Much of this site is hydrophobic, with charged and polar groups along its edges, so a binder has to cover nonpolar surface without stranding those groups away from water. The target is an NADP-dependent oxidoreductase domain-containing protein from Rhabditida, possibly a single domain of it, and the binder is a nanobody, numbered sequentially along its chain. All structures and changes in binding described here come from a model that evaluates predicted interfaces, not from measurement.

Target sequence: MLFQKEGSDKTAYSDEDYLTTWKSLEECVKEGKIRSIGLANFNHKQIERLLANCTIKPALLQVECHPYFQQKKLRAFCNERGIVVNAYSSLANPGSAYFRKEDDPNVLTDPVMKKIAEAHKKSTAQVALRWAVQQNIIVIPKSTREQIIRENADLFDFQLIDGEMKAIDGMDRGWRILHLDSDADHPLYPFSEEY

Starting nanobody, the initial reference: EVQLVESGGGLVQPGGSLRLSCAASGSIFFILLEAWYRQAPGKGRELVAGILNGRYTLYADSVKGRFTISRDNAKNTLYLQMNSLRPEDTAVYYCAFLLYDLRRGRIGPYWGQGTLVTVSS

Backbone model:
């Protein structure tokens, strides 16, 4: 379970029932110690249960989301409930040998992404990030490399057209990179559900 | 409604300095990027400097070492300090934020109206 706190960048995992943790965070908001609280790696059933038992609604949900794993059902679920989606692995971790096999798909070299990038004179990374932003998905790049930071900053001056958005929608193949398999036997493991 | 208001432009001699200000107001949930862009006559708009996720600064190569971007959180104001100005820095300068607007419920770019900087003898 990952919490996003305004004014603090802390991640917390707990073996306890997430409702217990959430009530503690709600108390911190009421005491003025933090301004807002959110969720990470929740499925829709866990969000439903939380919403039925909370006094402060989660502001956002952080989940893996990128062109190969678009989270269409979970995003629709969150949007209907006013929960903002924040994508991690928004470029599908193209440089991570730890999480990737040699034959895994690569957003940065994908022919669909390359064609769109050429049409806009942008990089494939910029196209992927623009796709997320146009769908109101918050992206927070974690790279400190200047070129990646520059590309993330240069998203204001173009927009993908409907045909391009549909082409990227066709890239979805349910390819989850981060499974958290070490926790898979946990009763509250979120990724056994379809979404 | 989110609004951005620039100030601080003007006429300055080569080698001079100016400080641009951008006051931001409105219902803002999250700011991904706050930036200065410029557009010289007959050219496209280009990124000059930015702050990504409130932490990572970047500069166009043409302004590195001369321009400094900063933010005053108490005044909710973005600054661009421009030193050692050159005639090629002449442009309309725009502040721009990529942010989640609470009232509209969407992520969108917001742009100021622009402030003219002229560097000339």
């Amino acid at each position: 379970m990952l919490f996003q706190k305004e004014g603090s960048d802390k991640t917390a995992y707990s073996d306890e029932d997430y409702l217990t943790t959430w009530k503690s965070l709600e108390e911190c908001v009421k005491e003025g110690k933090i301004r807002s609280i959110g969720l990470a790696n929740f499925n829709h059933k866990q969000i439903e249960r939380l919403l039925a038992n909370c006094t402060i609604k989660p502001a956002l949900l952080q989940v893996e989301c990128h062109p190969y794993f678009q989270q269409k059902k979970l995003r629709a679920f969150c949007n209907e409930r006013g929960i903002v989606v924040n994508a991690y692995s928004s470029l599908a971790n193209p440089g991570s040998a730890y999480f990737r096999k040699e034959d895994d798909p690569n957003v940065l070299t994908d022919p669909v992404m390359k064609k769109i990038a050429e049409a806009h004179k942008k990089s494939t990374a910029q196209v992927a990030l623009r796709w997320a932003v146009q769908q109101n998905i918050i992206v927070i790049p974690k790279s400190t490399r200047e070129q990646i930071i520059r590309e993330n900053a240069d998203l204001f001056d173009f927009q993908l057209i409907d045909g391009e958005m549909k082409a990227i929608d066709g890239m979805d193949r349910g390819w989850r990179i981060l499974h958290l398999d070490s926790d898979a036997d946990h009763p509250l493991y979120p990724f056994s559900e379809e979404y | 409604e989110v609004q951005l208001v620039e100030s601080g432009g003007g006429l300055v001699q080569p080698g001079g300095s100016l400080r641009l200000s951008c006051a931001a107001s409105g219902s803002i949930f999250f700011i991904l990027l706050e930036a200065w862009y410029r557009q010289a006559p007959g050219k496209g708009r280009e990124l000059v400097a930015g702050i990504l996720n409130g932490r990572y600064t970047l500069y166009a190569d043409s302004v590195k070492g001369r321009f400094t971007i900063s933010r005053d959180n108490a005044k909710n104001t973005l600054y661009l300090q421009m030193n050692s100005l050159r005639p090629e820095d002449t442009a309309v300068y725009y502040c721009a934020f990529l942010l989640y607007d609470l009232r509209r419920g969407r992520i969108g770019p917001y742009w100021g109206q622009g402030t003219l900087v002229t560097v000339s003898s």

The first mutant changes glycine 105 to lysine in CDR3, where the glycine only grazes target Asn136. It scores above the starting design and becomes the reference. The lysine also just grazes Asn136, but in CDR2 Leu52 gains target Pro141, and Asn53 hydrogen-bonds to the backbone of target Val139. The benefit may be indirect, perhaps through a less flexible loop.

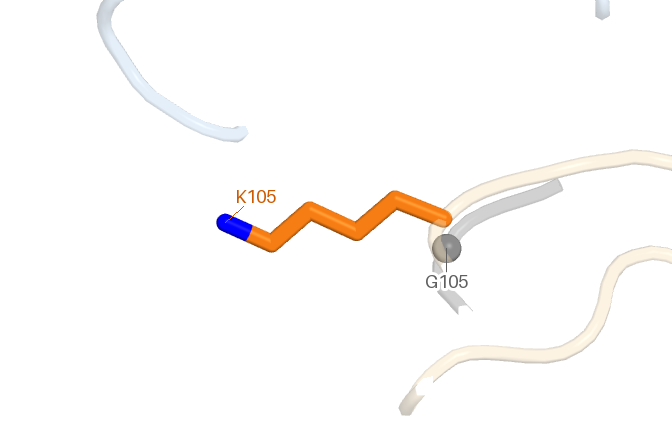
Glycine 105 to lysine, with no target residue near enough to draw; close-ups show the old side chain in gray, the new in orange and target residues in blue. Here and below, any dashes link polar atoms that lie close in one sampled model; the text goes by what most predictions agree on, which may be fewer bonds.

The next mutant combines leucine 58 to asparagine in CDR2 with proline 109 to serine in CDR3. The leucine lies against target Ile149 and the proline against target Phe156. The modelled interface improves, and both changes are kept. Asn58 meets target Arg150, while Ser109 hardly reaches Phe156. Binder Tyr100 gains target Ile138, and Lys105 forms a backbone hydrogen bond to target Asn136, although Arg150 loses its bonds to binder Tyr59 and Asp61. Neither change can be credited alone.

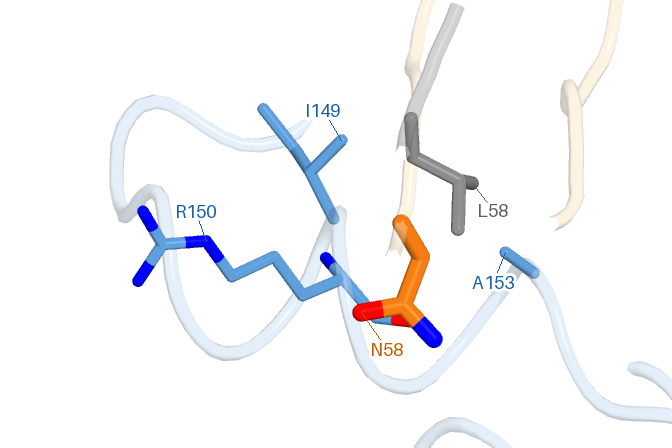
Leucine 58 to asparagine, beside target Ile149, Arg150 and Ala153.

Leucine 98 to isoleucine alters a CDR3 side chain nestled among target Val133, Leu155 and Phe156. This mutant ranks lower. The pose shifts, Ile98 contacts target Ala153 and Phe156, and binder Leu33, Tyr37 and Ala96 all lose Phe156. Branching next to the backbone probably fits this crowded spot poorly.

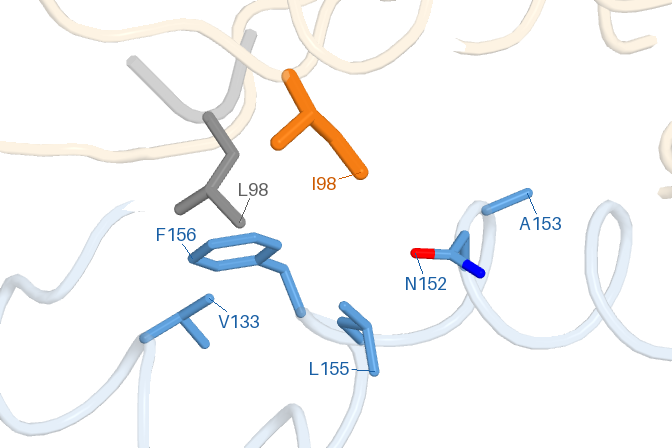
Leucine 98 to isoleucine, with target Val133, Ala153, Leu155 and Phe156.

Asparagine 58 to glycine removes the CDR2 side chain resting on target Arg150. The score is about level, and the asparagine stays. Glycine only skims target Ile149 and Arg150, while binder Asp61 regains its salt bridge to Arg150 and Tyr100 loses target Ile138. The amide thus seems dispensable.

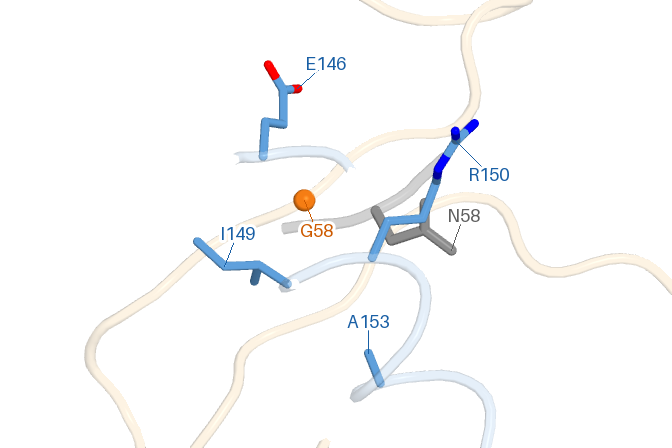
Asparagine 58 to glycine, near target Glu146, Ile149 and Arg150.

Arginine 106 to glutamate reverses the charge of a CDR3 residue in marginal contact with target Asn136. By the model, this mutant is less likely to bind. Glutamate is equally peripheral, but Lys105 loses its hydrogen bond to Asn136, and CDR2 loses contacts with target Ile149 and Asn152. Position 106 may influence how the binder sits more than its own contact suggests.

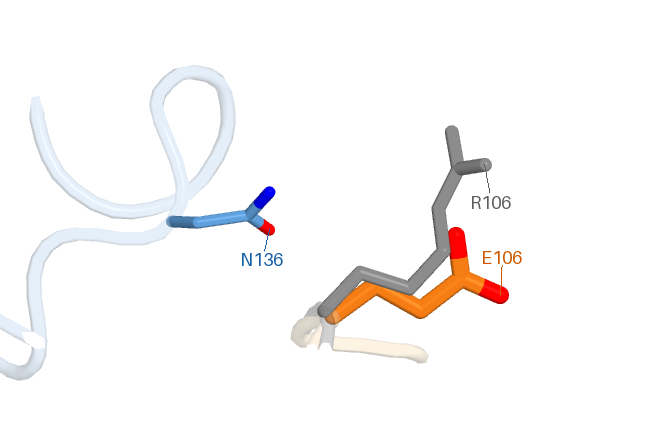
Arginine 106 to glutamate, next to target Asn136.

Phenylalanine 29 to asparagine, in CDR1, comes with lysine 105 to histidine. The ring touches target Ala59, Leu60 and Val84, and the lysine's backbone bonds to target Asn136. The pair scores below the reference. His105 keeps that bond, whereas Asn29 finds no lasting partner. Lost hydrophobic burial is a plausible cause, though the histidine may contribute.

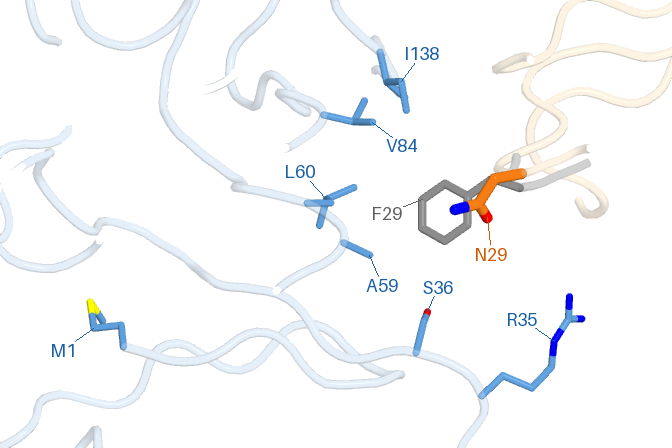
Phenylalanine 29 to asparagine, with target Ala59, Leu60, Val84 and Ile138.

Tyrosine 56 to lysine replaces a CDR2 ring that leans on target Ile149. The change is predicted to destabilize the complex. Lysine still reaches Ile149, but binder Tyr100 loses target Ile138 and Lys105 its bond to target Asn136. A flexible, charged chain probably covers isoleucine less well than a flat ring.

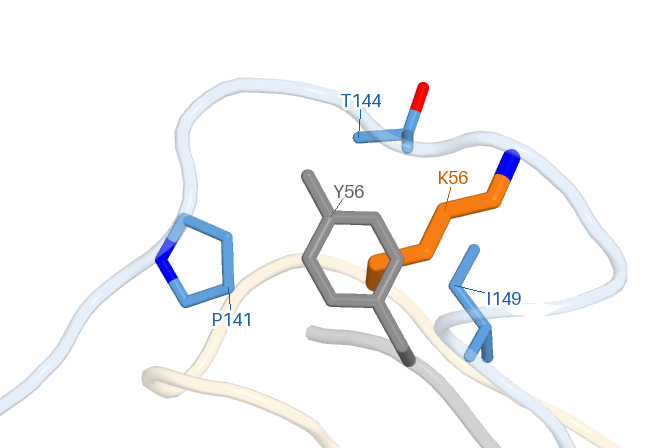
Tyrosine 56 to lysine, near target Pro141, Thr144 and Ile149.

Arginine 106 to proline again changes the residue that brushes target Asn136. The mutant ranks far lower. The model cannot place it reliably, so new contacts are unknown. Proline restricts the backbone and lacks an amide hydrogen, which could distort the loop between binder residues 105 and 107, both bonded to Asn136.

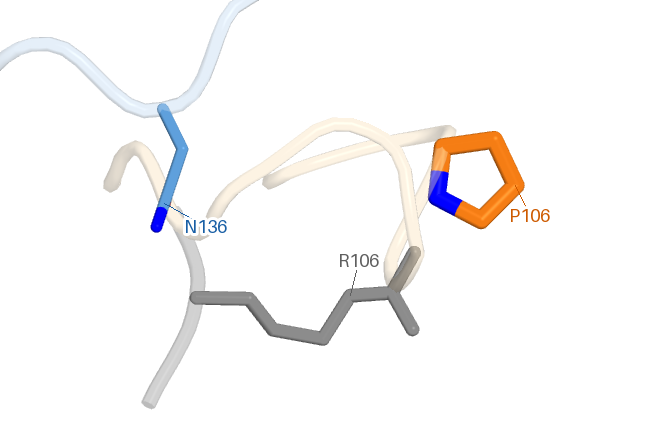
Arginine 106 to proline, laid onto the reference pose beside target Asn136.

Isoleucine 107 to valine shortens a CDR3 side chain that contacts target Val133, Asn136, Ile137 and Ile138. The modelled interface deteriorates sharply. Valine retains Val133 and Asn136, including the backbone hydrogen bond, but reaches neither target isoleucine, and Lys105 loses its bond. The missing methyl group apparently completes a snug hydrophobic fit.

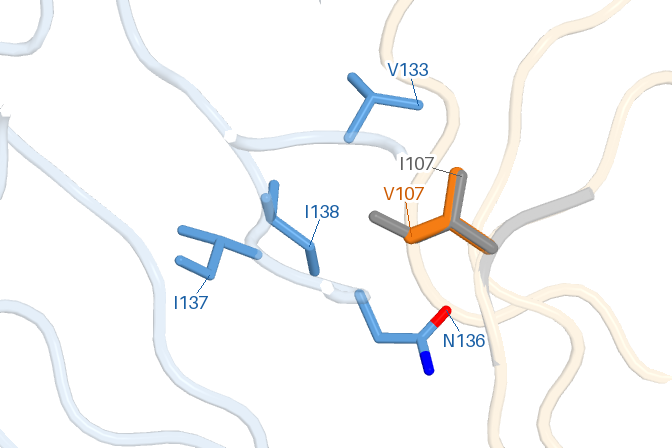
Isoleucine 107 to valine, among target Val133, Asn136, Ile137 and Ile138.

Leucine 33 to isoleucine reshapes a CDR1 residue set against target Ala153, Leu155 and Phe156. The change is predicted to stabilize the complex, and the mutant becomes the reference. Isoleucine keeps the same partners, while binder Leu52 recovers target Ile149 and Asn53 recovers target Ile140. Its shape may let the neighbouring CDR2 settle closer.

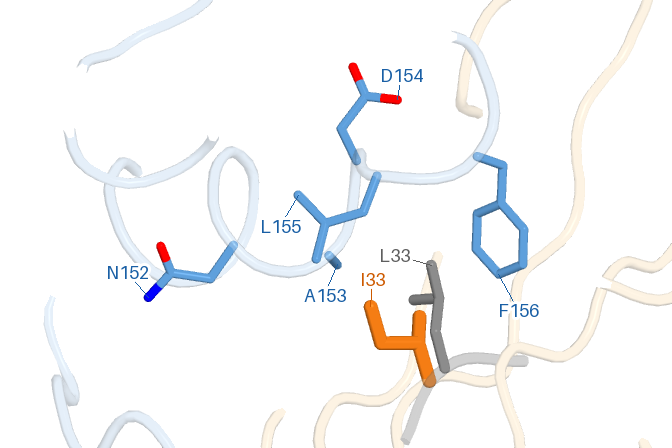
Leucine 33 to isoleucine, facing target Ala153, Leu155 and Phe156.

Tyrosine 100 to isoleucine exchanges the CDR3 ring lying on target Val84 for an aliphatic group. The mutant scores far below the reference. Isoleucine touches both Val84 and target Ile138, although binder Asn53 loses target Ile140 and Lys64 comes near the like-charged target Arg150. These contacts hardly explain so large a drop; the ring's breadth or hydroxyl may matter.

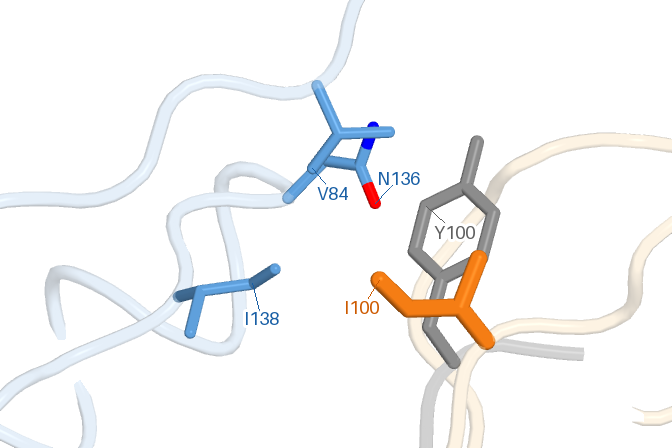
Tyrosine 100 to isoleucine, with target Val84, Asn136 and Ile138.

Phenylalanine 30 to alanine strips a CDR1 ring from target Ile138 and Ile140. The ranking is essentially unchanged, and the reference stands. Alanine scarcely meets Ile138, but binder Phe29 now covers it, which may compensate.

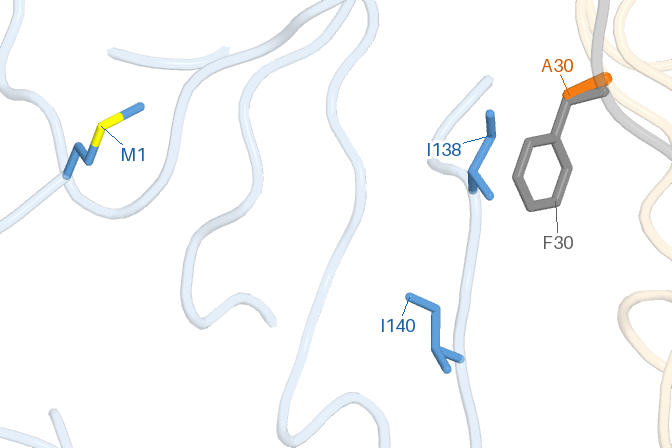
Phenylalanine 30 to alanine, near target Met1, Ile138 and Ile140.

Arginine 106 to isoleucine puts a branched, nonpolar residue where arginine skirts target Asn136. The model finds this mutant much less likely to bind. No dependable pose emerges. Since acidic, cyclic and hydrophobic replacements all fall short, arginine's charge or length may help maintain the loop, though its contacts do not show how.

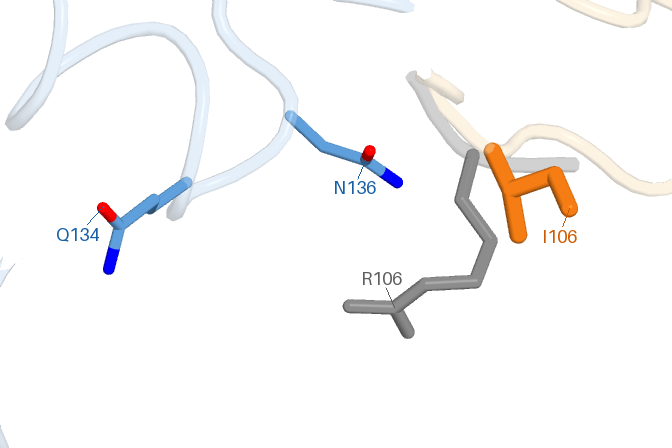
Arginine 106 to isoleucine, overlaid on the reference pose near target Gln134 and Asn136.

Phenylalanine 97 to leucine is paired with lysine 105 to isoleucine, both in CDR3. The phenylalanine lightly touches target Phe156, and the lysine's backbone bonds to target Asn136. Together they rank far lower. The binder's placement is too uncertain to assign contacts, and either change could be responsible.

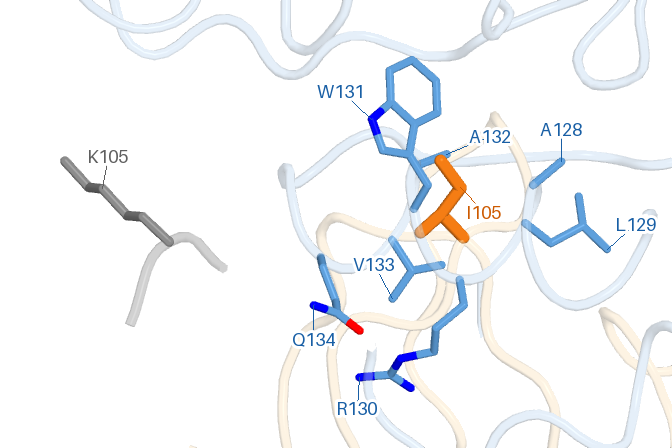
Lysine 105 to isoleucine, overlaid on the reference pose with target residues Ala128 to Gln134.

Leucine 98 to methionine changes the CDR3 residue now touching target Val133 and Phe156. The mutant scores about the same, and leucine is retained. Methionine keeps both partners and adds target Leu155, while binder Asn53 loses target Ile140. A pliable nonpolar chain appears to fit where isoleucine does not.

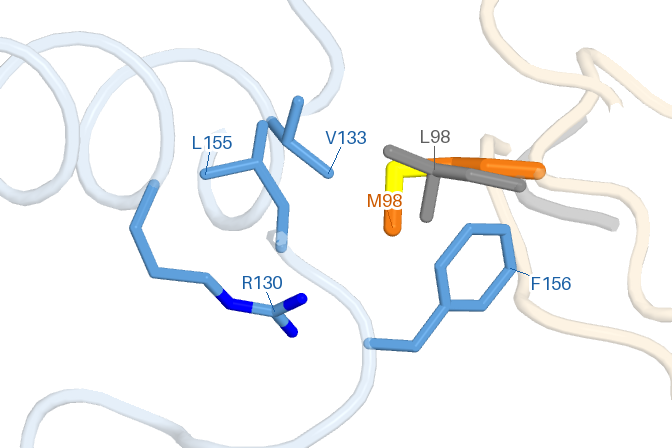
Leucine 98 to methionine, with target Arg130, Val133, Leu155 and Phe156.

Leucine 98 to arginine brings a charge to that same contact with target Val133 and Phe156. It is predicted to destabilize the complex severely. The model settles on no credible arrangement. Burying a positive group among nonpolar residues, near target Arg130, is probably costly.

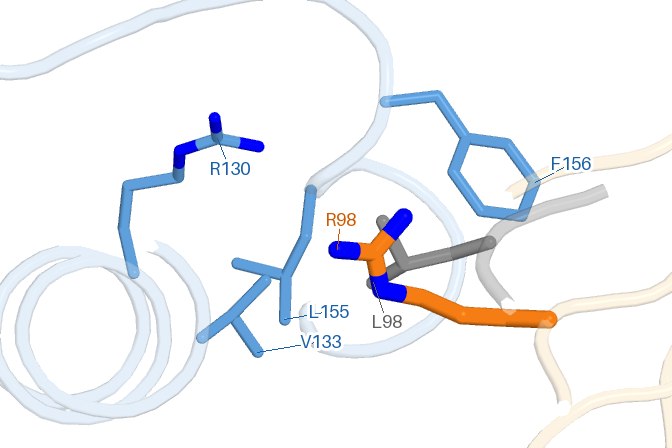
Leucine 98 to arginine, overlaid on the reference pose with target Arg130, Val133, Leu155 and Phe156.

Tyrosine 100 to arginine replaces the ring on target Val84 with a long, basic chain. The modelled interface deteriorates greatly. Arginine still touches Val84, but binder Leu32, Leu47 and Leu52 lose target Ile138, Asp154 and Ile149, respectively. As with isoleucine, merely reaching Val84 seems insufficient, suggesting a need for the ring.

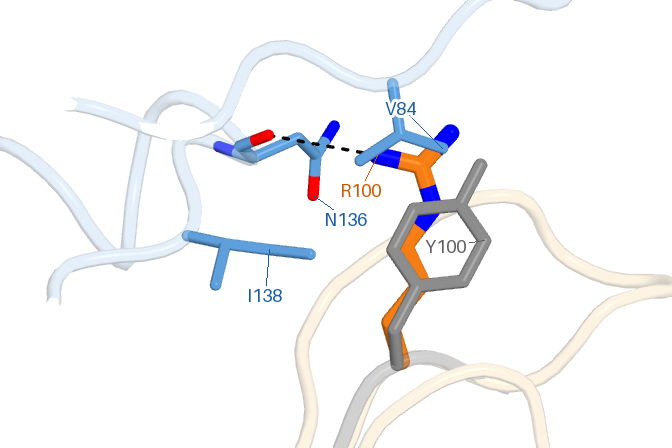
Tyrosine 100 to arginine, with target Val84, Asn136 and Ile138.

The best design carries glycine 105 to lysine, leucine 58 to asparagine, proline 109 to serine and leucine 33 to isoleucine. It ranks far above the start, with moderate confidence in its predicted interface.

Its sequence: EVQLVESGGGLVQPGGSLRLSCAASGSIFFILIEAWYRQAPGKGRELVAGILNGRYTNYADSVKGRFTISRDNAKNTLYLQMNSLRPEDTAVYYCAFLLYDLRRKRIGSYWGQGTLVTVSS

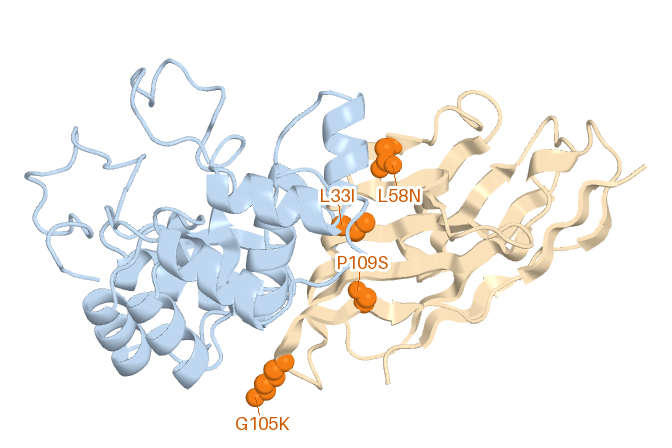
The final complex, with the target pale blue, the binder pale orange and side chains that differ from the start as orange spheres.

For this target, the predictions favor closely fitted hydrophobic coverage. Target Phe156 is surrounded by binder Ile33, Tyr37, Ala96, Leu98 and Trp111, with isoleucine preferred over leucine at 33 and leucine or methionine suited to 98. Binder Ile107 fills the surface from target Val133 to Ile138, while its backbone and that of Lys105 bond to target Asn136. Tyrosine is favored at binder position 100, over target Val84, and at 56, over target Ile149; phenylalanine at 29 probably helps too. In CDR3, lysine is preferred over glycine at 105, and arginine over every replacement tried at 106. Binder positions 30 and 58 each tolerate a small residue. The predictions argue against shortening Ile107, placing isoleucine or arginine at 98 or 100, putting lysine at 56, or replacing Arg106 on the assumption that a residue with little target contact is free to vary.